User: The target is a SpoVT-AbrB domain-containing protein from Pseudoalteromonas, and the binder is an antibody Fv, a heavy-chain and a light-chain variable domain.
Target: MFFKTTVWSSGKPNNITGAGFGIRIPKEIKENIFSEQWGHVLIKTNNHSFKVDITPGFWNKCNELRNPQIGLWLIENKLNHWKSGFPSEVGVEYLGSQDFKLTTI
Starting binder: VH: QVQLVQSGAEVKKPGASVKVSCKASGYTLTDYGISWVRQAPGQGIEWMGWIFAGLGYTNYAQKVQGRVTMTTDRSTSTAYMDLRSLRSDDTAVYYCARDIYLEIENIWFLYSMDVWGQGTTVTVSS VL: DVVMTQSPLSLPVTLGQPASISCRSSQSLQFNPNLNFLNWFQQRPGQSPRRLIYKGSKRTSGVPDRFSGSGSGTDFTLKISRVEAEDVGFYYCMQNFATPNTFGGGTKVEIK

Co-folded model of the target and the binder:
């Protein structure tokens, strides 16, 4: 299963460390794939694998996976800048269990 | 009508490469994905990877990672699978198959393999 | 990777009688109650595969209604209500929930 989604950033993201970046998780993916028993997900890229913690804010507020390693990957792929109203897009593959692959599109 | 037509059979020696073509007609190639699978003689079906031409995205099965390249040519509506460094256990019938996008509430889900090519036999003999 | 286990591996059948093929996955393939990421394919002798069933239970257009898919989660069944001579061949389940897509080992259907 593959889905396309958008990059999230805070009001003041750090374009060197990757802090203040994330990816949005569509509501249907969150409700039907994610488990409230998960403390984290494993994010894989072509070159890296890293844990992303799932905070109470993910469940109670906004549907974003936020992590500096996502931010660093976005910077590496020049996806950390976009025109207002047109956020960068990324591909996500579900790999089973708590594992996802993050890809450029 | 929707159709996938593959290139003809190939006989190769170990260490060679093969490039199989898959020409799409009756639909716009860039609106769908293409999966590549193979079936060794008397064996089941093995997924090799997929390409989404409209997304510029590919993903390869770990078994063939580093030896395979999947591409498309939009002008000819043709998908390609290039398998390098052939081994005798690469002997198989190779299929392309169309992957359907299903959009549910602005999310794209992949529904697989509604249309198949006729197959391309690749024989690797030493 | 999701492991798909089919049974039986060989299924000798009598013409006009029902046939049933089982597929089990190593994890749930259910997205929601109406959507399971499980597909069934038929491969007749000398032919490429064709999709019979998708979404767990939906027939592909042009597939006869004697073919039906049922089950959810990890356990799925393909049924042929009345086997015809043209139903001879291999049948494969395939999951497209988790990448990579994985197939069951296949079930050979033969006429007794």
């Amino acid at each position: 299963m593959f889905f396309k989604t958008t990059v999230w950033s805070s009001g003041k993201p750090n374009n060197i460390t990757g802090a203040g970046f994330g990816i949005r998780i569509p509501k249907e993916i969150k409700e039907n794939i994610f488990s409230e028993q998960w403390g984290h997900v494993l994010i894989k890229t072509n070159n890296h694998s890293f844990k992303v913690d799932i905070t109470p804010g993910f469940w109670n507020k906004c549907n974003e996976l936020r992590n500096p390693q996502i931010g660093l990957w976005l910077i590496e792929n020049k996806l950390n800048h976009w025109k207002s109203g047109f956020p960068s897009e990324v591909g996500v593959e579900y790999l089973g269990s708590q594992d996802f692959k993050l890809t450029t599109i | 009508q929707v159709q996938l037509v593959q290139s003809g059979a190939e006989v190769k020696k170990p260490g060679a490469s093969v490039k199989v073509s898959c020409k799409a007609s009756g639909y716009t190639l860039t609106d769908y994905g293409i999966s590549w699978v193979r079936q060794a003689p008397g064996q089941g079906i093995e997924w090799m990877g997929w390409i989404f031409a409209g997304l510029g995205y590919t993903n390869y099965a770990q078994k063939v990672q580093g030896r395979v390249t999947m591409t498309t040519d939009r002008s000819t509506s043709t998908a390609y699978m290039d398998l390098r460094s052939l081994r005798s256990d690469d002997t198989a019938v190779y299929y392309c198959a169309r992957d359907i996008y299903l959009e549910i509430e602005n999310i794209w889900f992949l529904y697989s393999m509604d249309v198949w090519g006729q197959g391309t036999t690749v024989t690797v003999s030493s | 990777d999701v492991v798909m286990t089919q049974s039986p591996l060989s299924l000798p059948v009598t013409l006009g009688q029902p046939a049933s093929i089982s597929c089990r996955s190593s994890q749930s393939l259910q997205f929601n109650p109406n959507l399971n990421f499980l597909n069934w394919f038929q491969q007749r002798p000398g032919q490429s595969p064709r999709r019979l069933i998708y979404k767990g239970s939906k027939r592909t257009s042009g597939v006869p209604d004697r073919f039906s898919g049922s089950g959810s989660g990890t356990d799925f069944t393909l049924k042929i209500s009345r086997v015809e001579a043209e139903d001879v061949g291999f049948y494969y389940c395939m999951q497209n929930f988790a990448t990579p897509n994985t197939f069951g080992g296949g079930t050979k259907v033969e006429i007794k």
What does the binding site look like?

Expert: The sequence may be one domain of a longer protein. The site joins the target's first strand (M1 to K4), P26, the helix face with E28, I29, N32 and I33, and the stretch from E93 to S97, with K101 and T103 nearby. It is largely oily, with acids at E28 and E93 and lysines at K4 and K101. In the starting model, heavy-chain W50, L55 and Y57 cover target F2, while light-chain F31 and F97 cover M1 and the helix. Every structure here is modelled, and each verdict on binding is computed from those models; nothing is measured. Binder positions are counted straight along each chain.

User: Take a variant with heavy-chain I to H at position 107, heavy-chain W to I at position 108 and light-chain T to R at position 99. Does it disrupt the binder's association with the target?

Expert: Yes, association is predicted to be disrupted, so the working design stays as it was. Heavy-chain I107 rests on target P26 and I29; H107 loses I29 but touches K4 and pairs with it backbone to backbone. Heavy-chain W108 only grazes F2, F3 and K4, whereas I108 sits against M1, F3 and I29. Light-chain T99 hydrogen-bonds to target E93, and R99 replaces that with a salt bridge. These contacts don't explain the poorer result.

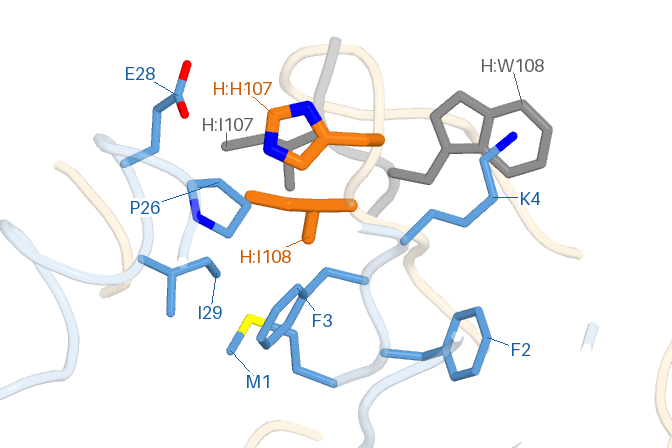
Heavy-chain W to I at position 108 and I to H at position 107, with the old side chains gray, the new ones orange and target residues including F3, K4, P26 and I29 blue. Here and below, any dashes link polar atoms that lie close in one sampled model; the text goes by what most predictions agree on, which may be fewer bonds.

User: Would heavy-chain I to K at position 107, heavy-chain F to K at position 109 and light-chain F to L at position 31 compromise the hold of the binder on the target?

Expert: Yes, they likely compromise it, and the working design is unchanged. Heavy-chain I107 leaves P26 and I29, and neither new lysine settles on the target. Light-chain F31 touches M1, E28, I29, N32 and I33; L31 keeps only E28 and I33, plus a hydrogen bond from its backbone to N32. Heavy-chain Y101 and L102 pick up contacts with M1 and F2. A likely reason is that charged lysine suits the oily ground near P26 and I29 poorly.

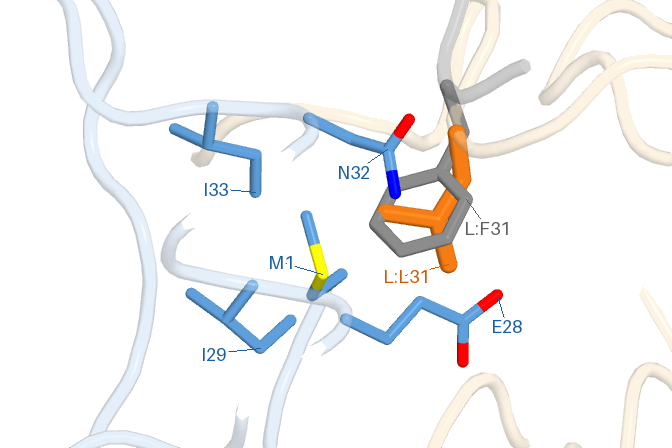
Light-chain F to L at position 31, beside target M1, E28, I29, N32 and I33.

User: Does combining heavy-chain L to R at position 55, heavy-chain N to K at position 59 and light-chain F to G at position 97 weaken binding?

Expert: Yes, by a large margin in the predictions, and the working design stands. Before the edits, heavy-chain L55 rests on target F2, heavy-chain N59 hydrogen-bonds to E93 and K101, and light-chain F97 covers M1, I33 and Y94 while pairing with M1 through its backbone. Afterwards the model no longer places these residues reliably, so there are no new contacts to interpret. Glycine has no side chain to cover that oily patch, which may contribute, but the three edits can't be separated.

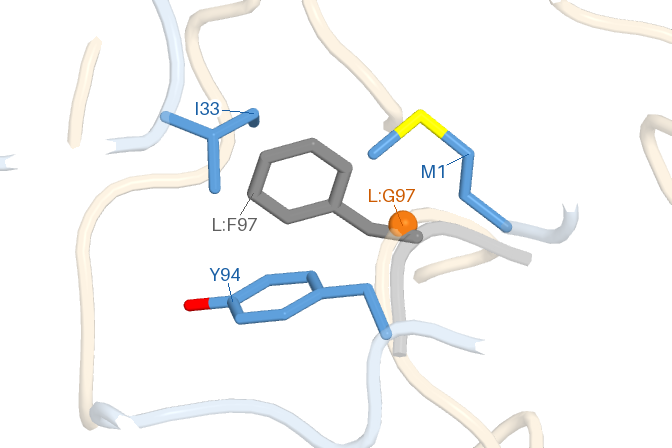
Light-chain F to G at position 97, beside target M1, I33 and Y94.

User: What about leucine at three places: heavy-chain I to L at position 107, light-chain F to L at position 31 and light-chain F to L at position 97? Does this variant disrupt association?

Expert: Yes, association is predicted to be disrupted, and the working design is kept. Heavy-chain L107 holds P26 and I29 and adds F3. Light-chain L97 keeps all of F97's contacts, including the backbone pairing with M1. The visible loss is at light-chain position 31, where leucine gives up M1 and I29. Leucine lacks phenylalanine's flat ring, which may be why it covers less here, though the edits were made together.

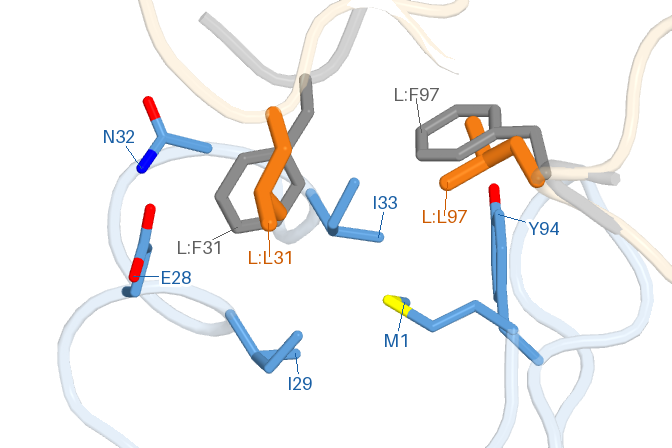
Light-chain F to L at positions 31 and 97, beside target M1, E28, I29, N32, I33 and Y94.

User: Would heavy-chain Y to F at position 57 with heavy-chain E to G at position 105 compromise the hold?

Expert: Unlikely; the hold probably stays about the same, and the working design is not replaced. Heavy-chain F57 still lies against target F2, E93 and T103 but loses Y57's hydrogen bond to E93. Heavy-chain E105 sits close to target E28, acid against acid, and G105 only grazes it. Heavy-chain L55 also comes off F2. Perhaps relief from the like charges offsets the lost hydrogen bond.

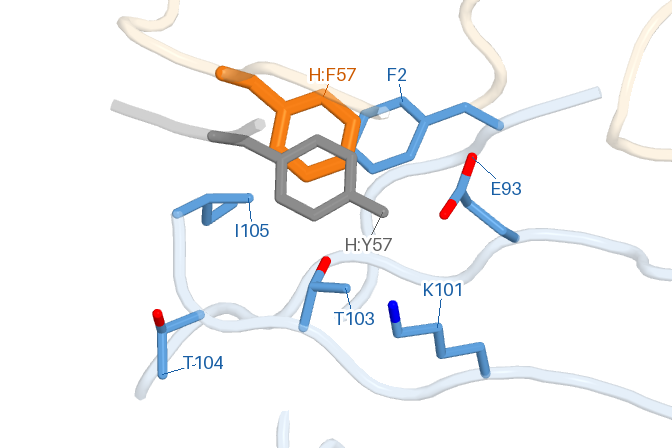
Heavy-chain Y to F at position 57, near target F2, E93, K101 and T103.

User: Does heavy-chain G to N at position 56 with light-chain F to Y at position 31 weaken binding?

Expert: No, it is predicted to strengthen it, and this variant becomes the working design. Heavy-chain position 56 has no lasting contact with the target before or after. Light-chain Y31 gives up F31's contacts with M1, E28 and I29, stays against N32 and I33, and gains a hydrogen bond to N32. Tyrosine keeps the ring and adds a polar hydroxyl, which plausibly suits a spot that is part oily and part polar. The pair was tested together, so the credit is unproven.

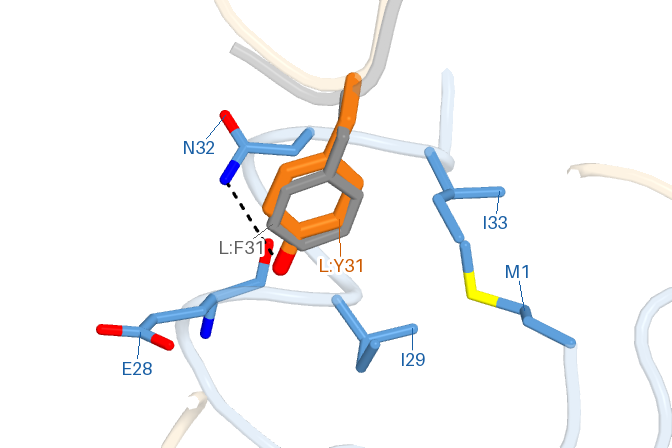
Light-chain F to Y at position 31, beside target M1, E28, I29, N32 and I33.

User: On that background, does a variant with heavy-chain Y to F at position 57, I to L at position 107 and F to I at position 109 disrupt association?

Expert: Yes, association is predicted to be disrupted, so the working design remains. Heavy-chain F57 keeps F2 and T103 but leaves E93. Heavy-chain L107 swaps P26 for I29 and keeps F3. Heavy-chain F109 rests on F2 and pairs with its backbone; I109 hardly meets it. The unedited heavy-chain W108 also shifts, trading M1, F3 and I29 for K4. Losing an aromatic ring beside F2 may matter, but no single edit is isolated.

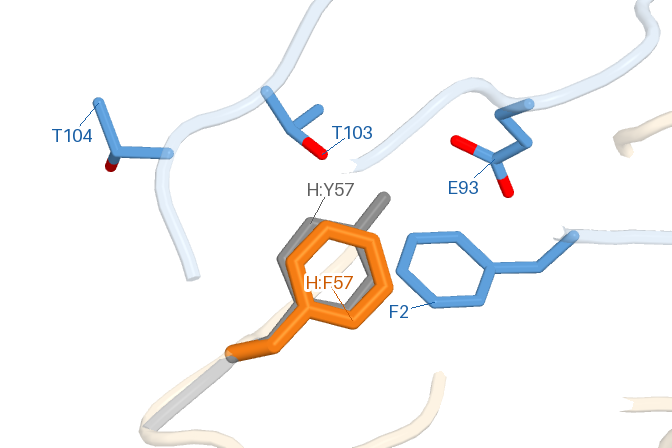
Heavy-chain Y to F at position 57, near target F2, E93 and T103.

User: Would heavy-chain L to Y at position 110, light-chain Q to H at position 27 and light-chain T to F at position 99 compromise the hold?

Expert: Yes, likely compromising it badly; the working design is unchanged. Heavy-chain Y110 loses L110's contact with M1. Light-chain H27 keeps Q27's hydrogen bond to the backbone of S97 and adds one to Y94. Light-chain F99 touches M1 and F2 but loses T99's hydrogen bond to E93, and light-chain Y31 loses its own to N32. Phenylalanine's side chain can't make hydrogen bonds of that kind, a plausible part of the cost beside an acid.

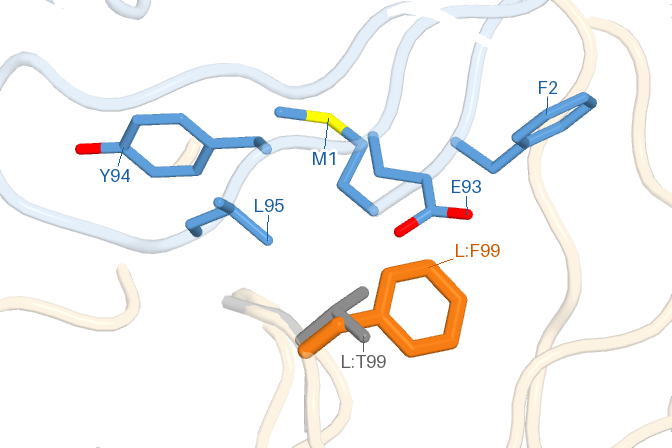
Light-chain T to F at position 99, near target M1, F2, E93, Y94 and L95.

User: Does heavy-chain A to I at position 53, L to E at position 102 and W to Y at position 108 weaken binding?

Expert: No, it is predicted to strengthen it, and these edits are carried forward. Heavy-chain positions 53 and 102 make no steady contact before or after. Heavy-chain W108 lies on M1, F3 and I29; Y108 instead pairs with F2's backbone and rests on F2 and K4. Around it, heavy-chain N106 pairs with and touches K4, N59 settles against E93, and E105 moves away from E28. Less repulsion between those two acids may help, though the edits can't be ranked.

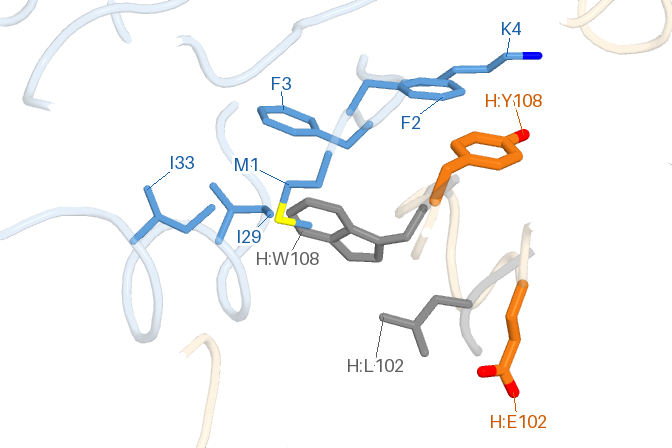
Heavy-chain W to Y at position 108 and L to E at position 102, near target M1, F2, F3, K4 and I29.

User: Now light-chain Q to T at position 27, Y to H at position 31 and N to F at position 96. Does this variant disrupt association?

Expert: Yes, association is predicted to be strongly disrupted, and the working design stays. Light-chain Q27 hydrogen-bonds to Y94 and to the backbone of S97; T27 reaches nothing lasting. Light-chain Y31 covers M1, E28, N32 and I33 and hydrogen-bonds to E28, while H31 keeps only a hydrogen bond from its backbone to N32. Light-chain F96 gains a backbone pairing with M1. Heavy-chain N106 also leaves K4. Threonine is shorter than glutamine, which probably explains the lost reach at position 27.

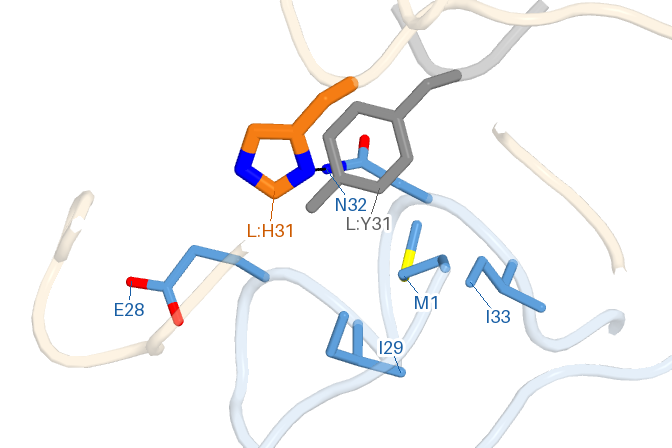
Light-chain Y to H at position 31, beside target M1, E28, I29, N32 and I33.

User: Would heavy-chain F to I at position 52, Y to H at position 57 and I to R at position 104 compromise the hold?

Expert: Unlikely; the hold would probably tighten, and this variant becomes the working design. Heavy-chain I52 stays on F2 as F52 does. Heavy-chain H57 keeps F2 and gains T103 but gives up Y57's contact and hydrogen bond with E93. Heavy-chain I104 touches nothing steadily, whereas R104 forms a salt bridge with E28. Opposite charges attract, so R104 is the likeliest contributor, though the three edits arrive together.

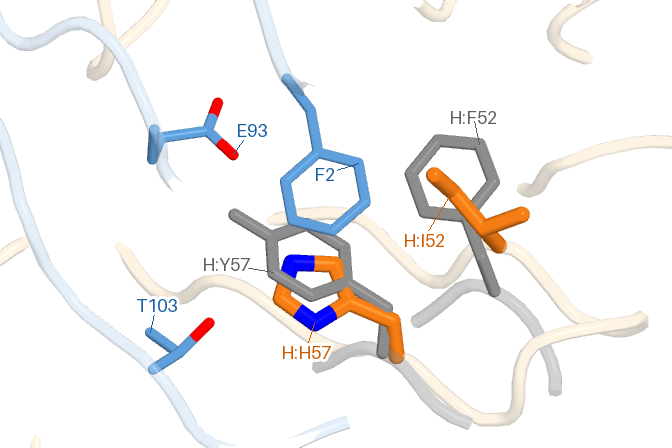
Heavy-chain Y to H at position 57 and F to I at position 52, near target F2, E93 and T103.

User: Does heavy-chain L to I at position 55, light-chain Y to N at position 31 and light-chain F to Y at position 37 weaken binding?

Expert: Yes, it is predicted to, and the working design is kept. Heavy-chain I55 rests on F2 more firmly than L55, and light-chain Y37 keeps F37's contact with M1. Light-chain N31 holds only I33, with a hydrogen bond to its backbone, and loses M1, E28 and N32. Elsewhere, heavy-chain R104 loses its salt bridge with E28 and N59 lets go of E93. Asparagine is smaller than tyrosine and has no ring, which may explain the thinner cover.

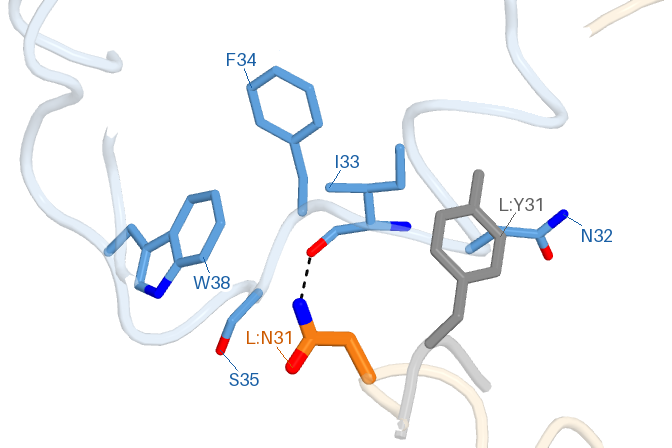
Light-chain Y to N at position 31, near target N32, I33, F34, S35 and W38, with the old binder laid onto the new pose.

User: Does a variant with heavy-chain R to H at position 104, light-chain Q to S at position 27 and light-chain F to Y at position 97 disrupt association?

Expert: Yes, association is predicted to be disrupted, leaving the working design in place. Heavy-chain H104 only brushes E28, where R104 has a salt bridge. Light-chain S27 loses Q27's hydrogen bonds to Y94 and to the backbone of S97. Light-chain Y97 keeps every contact of F97. Histidine carries a positive charge less dependably than arginine, which fits the weaker link to E28.

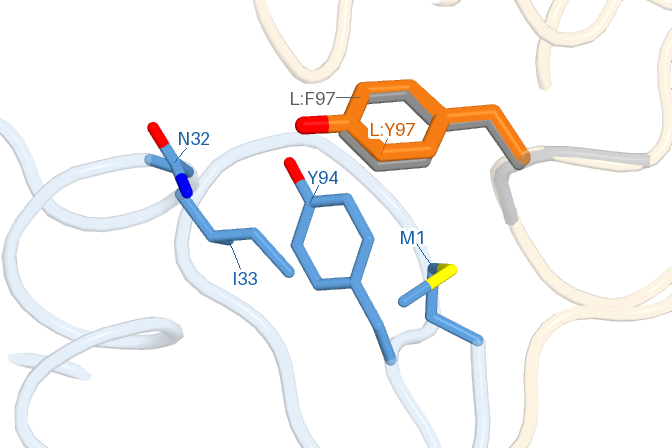
Light-chain F to Y at position 97, beside target M1, N32, I33 and Y94.

User: Would heavy-chain Y to W at position 108, light-chain F to V at position 97 and light-chain T to S at position 99 compromise the hold?

Expert: Yes, likely compromising it, so the working design stands. Heavy-chain W108 keeps Y108's contacts with F2 and K4. Light-chain V97 still pairs with M1's backbone and touches Y94, but no longer covers M1's side or I33. Light-chain S99 loses T99's hydrogen bond to E93 and its contact with L95. Valine's smaller side chain probably accounts for the lost cover at position 97.

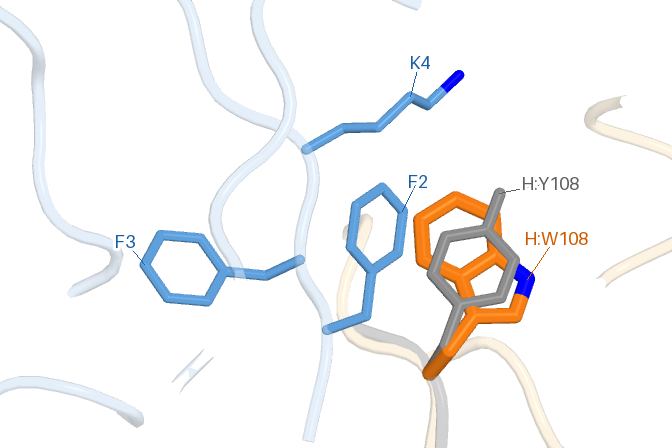
Heavy-chain Y to W at position 108, near target F2, F3 and K4.

User: Does heavy-chain N to R at position 59 with light-chain Y to N at position 31 weaken binding?

Expert: Yes, greatly, according to the predictions, and the working design is unchanged. Heavy-chain R59 turns N59's hydrogen bond to E93 into a salt bridge, but also brings its positive charge close to target K101. Light-chain N31 again keeps only I33, losing M1, E28 and N32. Heavy-chain N106 also drops K4. Repulsion between R59 and K101 may offset the new salt bridge, though the two edits' shares are unknown.

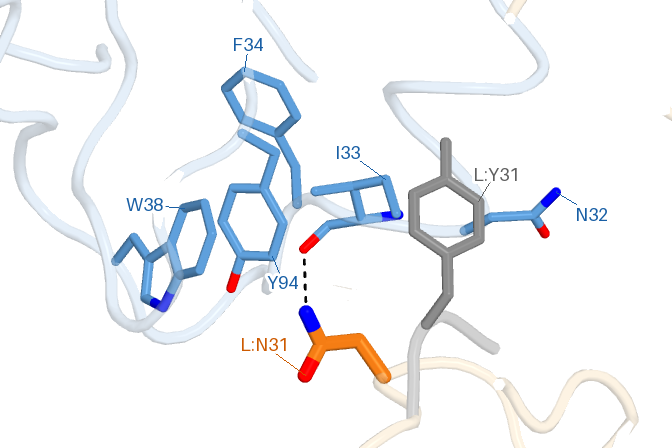
Light-chain Y to N at position 31, near target N32, I33, F34, W38 and Y94, with the old binder laid onto the new pose.

User: Does heavy-chain W to Y at position 50 with Y to F at position 108 disrupt association?

Expert: No, association is predicted to be about unaffected, and the working design is not replaced. Heavy-chain Y50 trades W50's contact with F2 for a hydrogen bond to E93. Heavy-chain F108 keeps all of Y108's contacts, backbone pairing included. Heavy-chain H57 also gains a hydrogen bond to E93 but leaves T103, and I52 comes off F2. New polar contacts may roughly balance the lost oily ones.

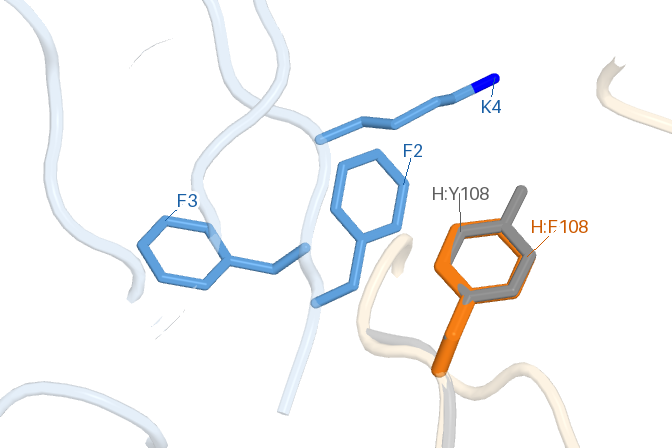
Heavy-chain Y to F at position 108, near target F2, F3 and K4.

User: Which design comes out best overall?

Expert: The one that brought in heavy-chain I52, H57 and R104. It also carries heavy-chain I53, N56, E102 and Y108 and light-chain Y31, and is predicted to bind far better than the start, with a confidently modelled interface.
Best design: VH: QVQLVQSGAEVKKPGASVKVSCKASGYTLTDYGISWVRQAPGQGIEWMGWIIIGLNHTNYAQKVQGRVTMTTDRSTSTAYMDLRSLRSDDTAVYYCARDIYEERENIYFLYSMDVWGQGTTVTVSS VL: DVVMTQSPLSLPVTLGQPASISCRSSQSLQYNPNLNFLNWFQQRPGQSPRRLIYKGSKRTSGVPDRFSGSGSGTDFTLKISRVEAEDVGFYYCMQNFATPNTFGGGTKVEIK

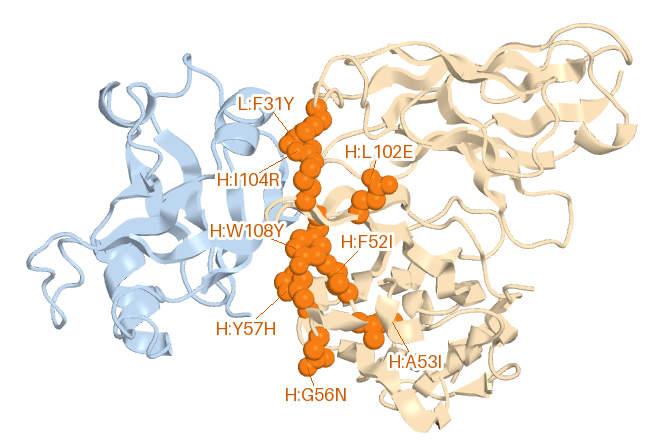
The whole final complex, with the target pale blue, the binder pale orange and the side chains that differ from the start shown as orange spheres.

User: So what does this target want from a binder?

Expert: The predictions favor a broad, mostly aromatic cover over the oily surface, with polar or charged groups placed at its edges. On the light chain, position 31 favors tyrosine, which spans M1 and the helix; leucine, histidine and asparagine all cover less and appear only in poorer variants. Position 97 favors phenylalanine. Glycine, leucine, valine and tyrosine there all come with losses, but leucine and tyrosine keep its contacts, so their share is doubtful. Threonine at 99 and glutamine at 27 supply hydrogen bonds around E93 to S97, and shorter residues at 27 lose them.

On the heavy chain, positions 50, 52 and 57 cover F2, and 57 tolerates tyrosine, phenylalanine or histidine. Position 104 favors arginine, facing E28. Position 108 favors an aromatic residue against F2 and K4, with tyrosine and phenylalanine looking interchangeable. Position 59 favors neutral asparagine beside E93.

What to avoid is lysine at heavy-chain 107 or 109, added positive charge at 59 near K101, and an acid held close to E28. A new salt bridge is no guarantee: those made to E93 by light-chain R99 and heavy-chain R59 both sit in poorer variants. Since most edits were tested in groups, these are leanings to test one at a time, not rules.